Shaping a minibinder against a HicB family antitoxin

The target is a type II toxin-antitoxin system HicB family antitoxin from Polynucleobacter, possibly a single domain of it.

Target sequence: MFRYPAILSKDGRNILVTFPDVPEAITFGKNESEALDKAIEALETGLSFYVDSRKPLPKPSRAKRGQKLISPSALESAKLGIYQAMMDQGIKKTELARRLGWHMPQIDRLFDLKHSSKFDQIESAANALGCHIEITVAA

Starting binder: GFLLPKNFLESLSPAEAREYAEIMQEAVEARKAYRKMSPEEKKRDPKYAKEREKLLKQLEEIAKRR

All structures and binding effects here come from computation rather than measurement.

With M24F+K42Q, predicted binding comes out stronger than for the starting design. In the binder's second helix, M24 lies against target E24, I26, A42, T45 and F49. F24 keeps these neighbors and adds target A25 and G46, suggesting that a ring fills the hollow more completely. Q42, in the third helix, only grazes target H115. The pair is kept, making this the parent, the best design so far.

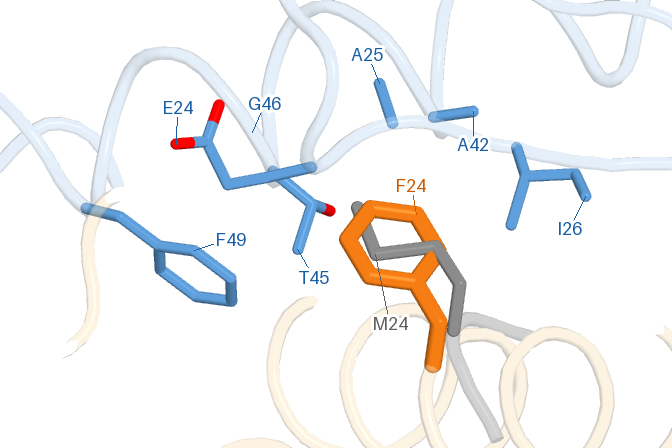
M24F beside target A25, A42, T45, G46 and F49, with the old side chain gray, the new one orange and target residues blue. Here and below, any dashes link polar atoms that lie close in one sampled model; a bond that most other predictions lack is treated as absent in the text.

Introduce L3V+F24M and the prediction is a decline in binding. In the binder's opening loop, L3 reaches target F49, Y50 and K55, whereas the shorter valine meets only Y50. Methionine at 24 gives up target A25, A42, T45 and G46. Both changes thin the packing, and neither is kept.

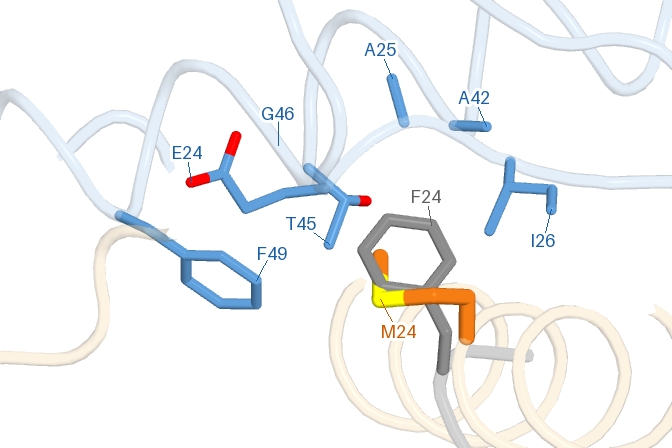
F24M with target A25, A42, T45, G46 and F49.

Incorporating L4K+R18E+A27G+Y34Q is expected to reduce affinity sharply. No reliable complex emerges, so the cause is uncertain. The parent's L4 rests on target P23 and E24, and its Y34 on target K114. Polar replacements may weaken both contacts, while glycine could loosen the second helix.

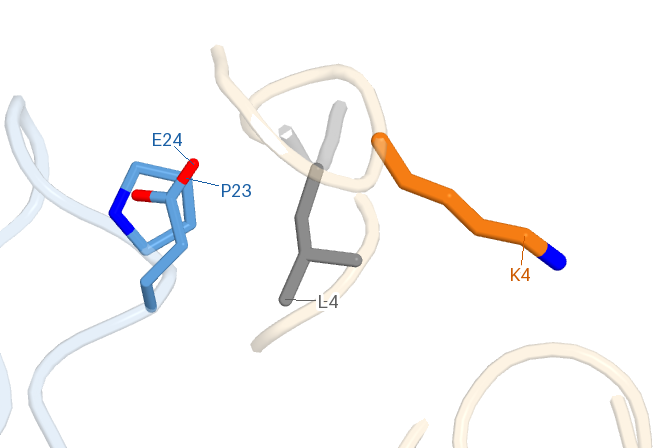
L4K with target P23 and E24.

The L9F+F24V variant is set against the parent, and its modelled binding is far inferior. F9, in the first helix, adds target P23 to the leucine's contacts with T18 and I26. V24, however, retains only target I26 and probably leaves the hollow largely empty.

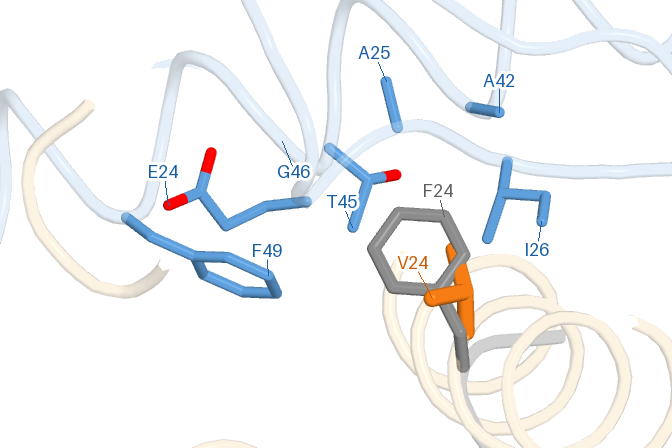
F24V with target I26, A42, T45 and F49.

For this binder, F24N+V28I is predicted to hinder binding severely, and the model cannot place the variant with confidence. Asparagine would put a small polar group where the ring was, and isoleucine would add bulk where V28 meets target E41 and T45. Either could be responsible.

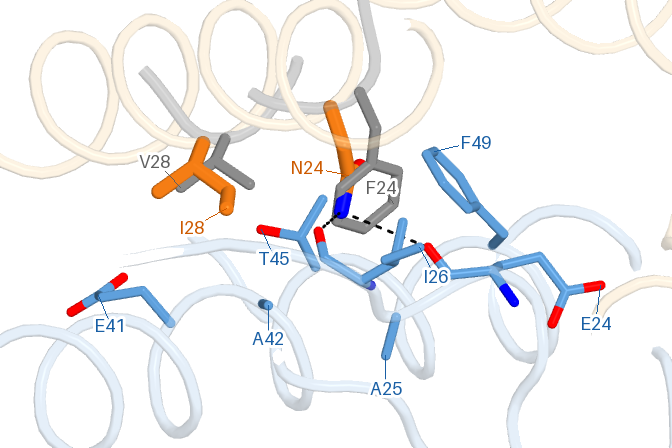
F24N+V28I with target I26, E41, A42, T45 and F49.

The computed affinity of P5I+R18K+Y34D+R35N comes out about even with the parent's. Late in the second helix, D34 and N35 still lie against target K114, but the salt bridge from R35 to target E76 is gone. I5 makes no lasting contact, while K18 finds target F28 and the binder's K6 gains a hydrogen bond to target Y50. Gains may offset losses, and the parent stays.

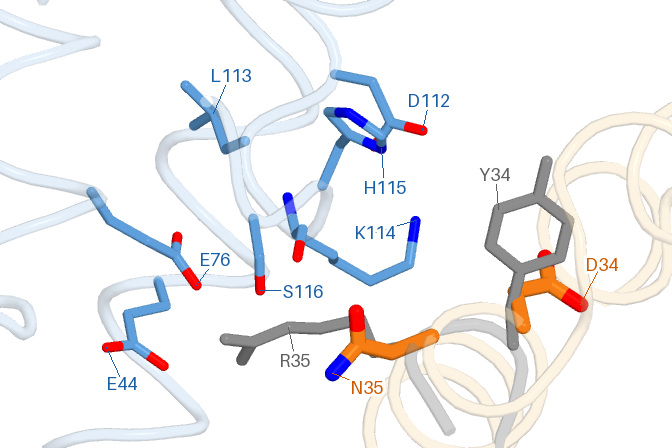
R35N+Y34D with target E76, L113 and K114.

With V28L+R35Q, predicted binding comes out much weaker than for the parent. Leucine trades target T45 for A42, and glutamine reduces the salt bridge with target E76 to a hydrogen bond. Since the previous step tolerates losing that bridge, suspicion falls on the larger residue at 28, though it is not tested alone.

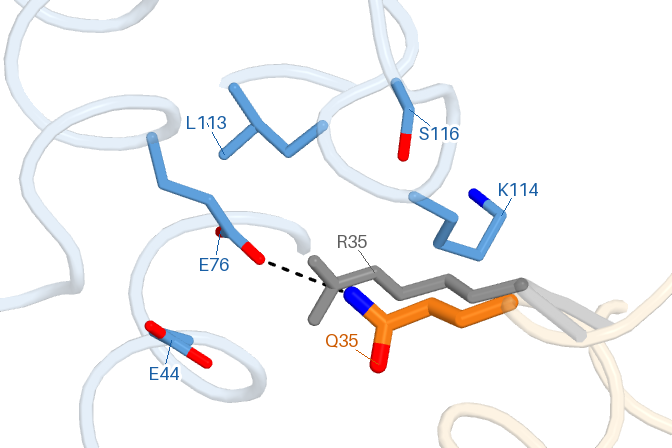
R35Q with target E76, L113 and K114.

Introduce L3E+A27E and what you get is an improvement in predicted binding. E3 abandons the leucine's contacts with target F49, Y50 and K55. In the second helix, however, E27 reaches target F49, where alanine only brushed T45, and the binder's R18 pairs with target D11. These gains may outweigh the loss, and the variant becomes the parent.

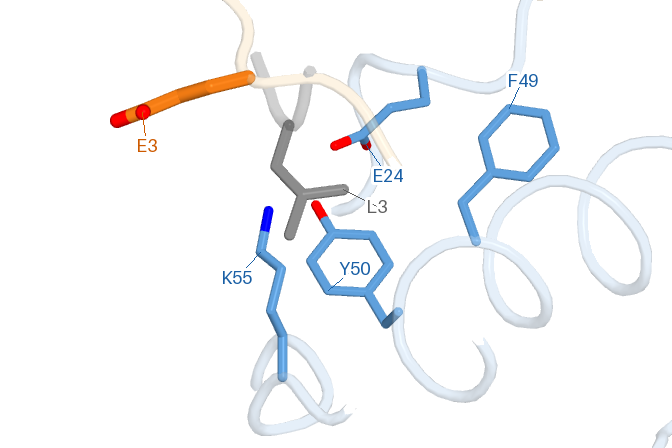
L3E with target F49, Y50 and K55.

Incorporating F2L+E27N is expected to lower affinity greatly. The parent's F2, in the opening loop, sits against target E24 and F49, while L2 only skims E24 and K55. N27 scarcely reaches target T45 and F49. Uncovering F49 from two sides at once may explain the fall.

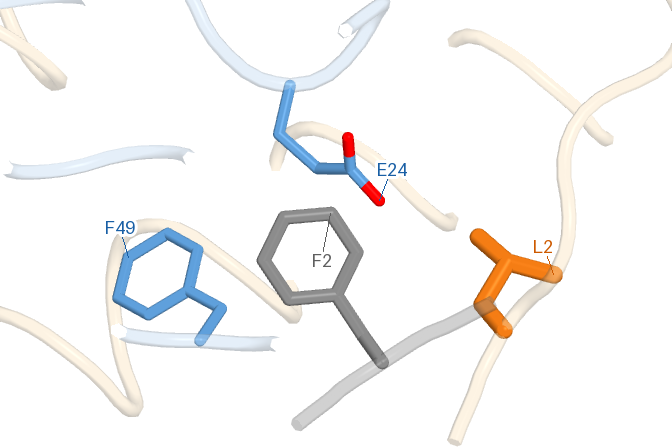
F2L with target E24 and F49.

Set against the parent, F8R+Q25K shows inferior modelled binding. F8, in the first helix, has only glancing contact with target P23 and I26, and arginine has none that lasts. K25 touches target F28 but forfeits the glutamine's hydrogen bond to target T27. It also brings positive charge near target K38, a plausible source of repulsion.

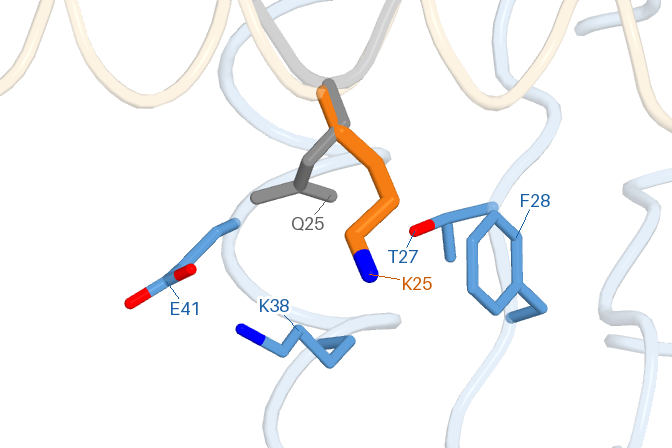
Q25K with target T27, F28 and K38.

For this binder, G1D+F24M hinders predicted binding. Aspartate at the start of the chain loses the glycine's backbone hydrogen bond to target S53. M24 keeps target A42 and T45 but releases E24, A25 and F49, again covering less than the ring.

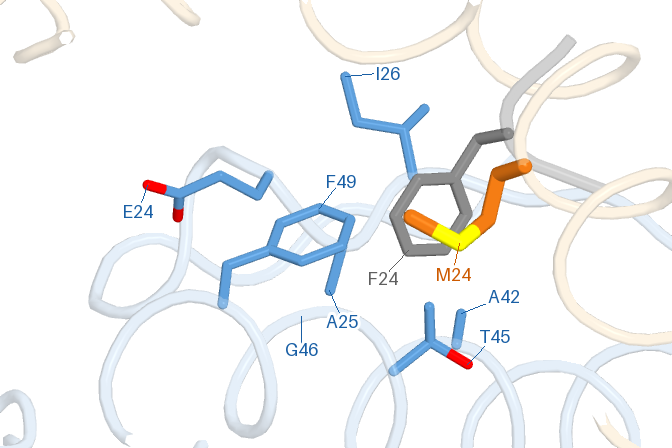
F24M with target E24, A25, A42, T45 and F49.

The expected affinity of L4R+Y34E comes out far behind the parent's. R4 keeps the contacts with target P23 and E24, adding a salt bridge to E24 and a hydrogen bond to target Y50. E34 still meets target K114. These contacts do not explain the drop, although the binder's fourth helix does lose touch with target K114 and its hold on F49 and D52 through R52.

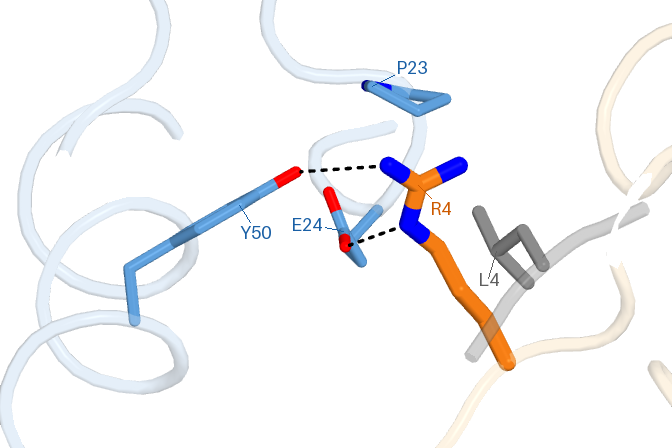
L4R with target P23, E24 and Y50.

With E3L+R18M+E27D+Y34V, computed binding comes out stronger than for the parent. L3 recovers target F49, Y50 and K55. M18, early in the second helix, exchanges a salt bridge with target D11 for packing across D11, N14 and F28. D27 makes only faint contact, and V34 stays on target K114. Broader nonpolar coverage is a reasonable explanation, but credit cannot be divided. All four changes pass into the new parent.

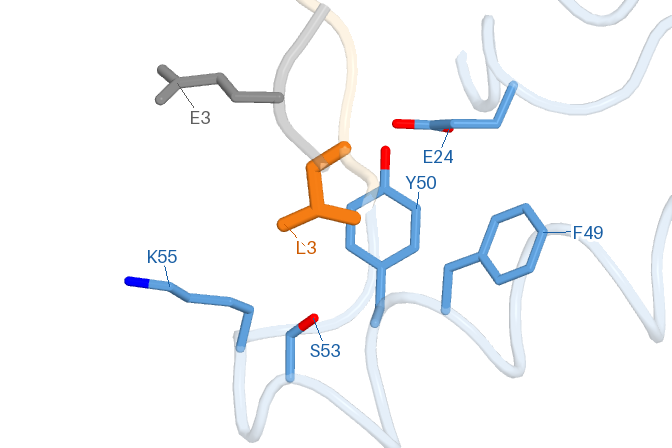
E3L with target F49, Y50 and K55.

Introduce F2L+Y48F and the model gives an improvement in binding. L2 lets go of target E24 but holds F49, which it missed when paired with E27N. The restored L3 beside it may account for that difference. Position 48, in the fourth helix, has no lasting target contact before or after, so the contacts leave the gain unexplained. Both changes are carried forward.

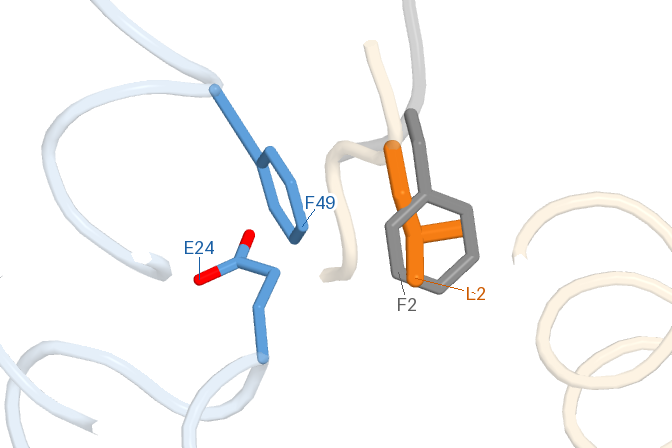
F2L with target E24 and F49.

Incorporating A17S+Q42M is predicted to cut affinity steeply, and no dependable bound arrangement is found. In the parent, A17 in the second helix just brushes target L16 and I26, and Q42 brushes target K114 and H115. Such light contacts do not account for the result, though serine's lower helix propensity might contribute.

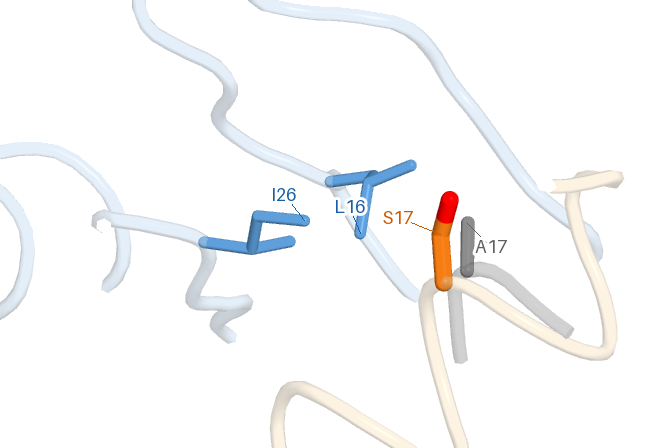
A17S with target L16 and I26.

Against the parent, the modelled binding of M18R+R35K is far inferior, and the binder sits differently on the target. Position 18 loses target D11, N14 and F28. Position 35 loses its salt bridge to target E76, its hydrogen bond to the L113 backbone and its packing on L113 and K114. Earlier parents carry R18, which points toward the lysine or the combination.

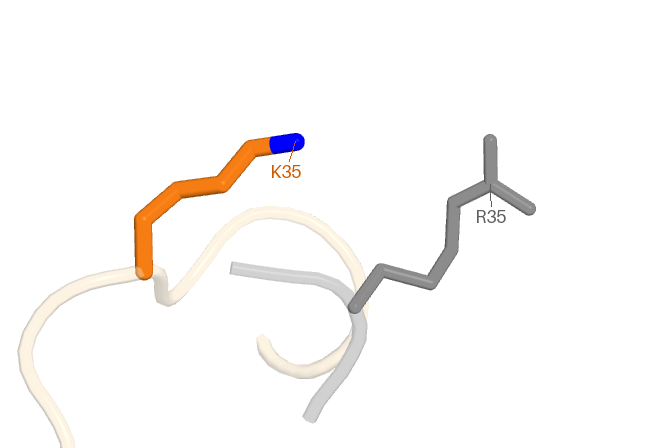
R35K with the old binder laid onto the new pose and no target residue close enough to draw.

For this binder, Q25N+R52D is predicted to be roughly binding-neutral. N25 keeps the hydrogen bond to target T27 and the packing on F28, but no longer bonds to the F28 backbone. In the fourth helix, D52 forms a salt bridge with target K114, where arginine only grazed T45 and F49. The effects may cancel, and the parent is retained.

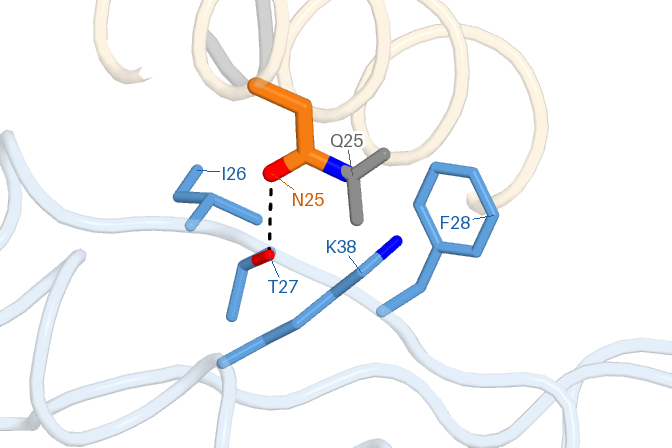
Q25N with target T27 and F28.

The best design overall is that parent, which differs from the start by F2L+R18M+M24F+A27D+Y34V+K42Q+Y48F. Its interface is modelled with confidence, and its predicted binding is far stronger than the starting design's.

Final binder: GLLLPKNFLESLSPAEAMEYAEIFQEDVEARKAVRKMSPEEQKRDPKFAKEREKLLKQLEEIAKRR

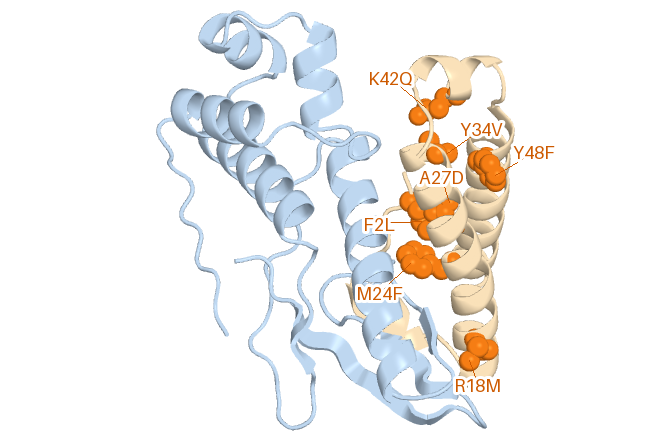
The final complex, with the target pale blue, the binder pale orange and side chains that differ from the start as orange spheres.

The predictions favor a binder whose second helix sets phenylalanine at 24 into the hollow lined by target E24, A25, A42, T45 and F49. Every variant replacing it with methionine, valine or asparagine fares worse, although each carries another change. Nonpolar cover around it also appears useful, with leucines at binder positions 2, 3 and 56 on target F49, L4 and L9 at target P23, and M18 reaching target F28.

Along the same helix, the predictions favor a compact valine at 28 against target T45, and an amide at 25 to hydrogen-bond with target T27. Arginine at 35 suits target E76 and L113, though one variant manages without it, and position 34 accepts several side chains beside target K114. They disfavor variants with a basic residue at 4, lysine at 25 near target K38, or a larger branched residue at 28. An added salt bridge does not by itself assure better predicted binding.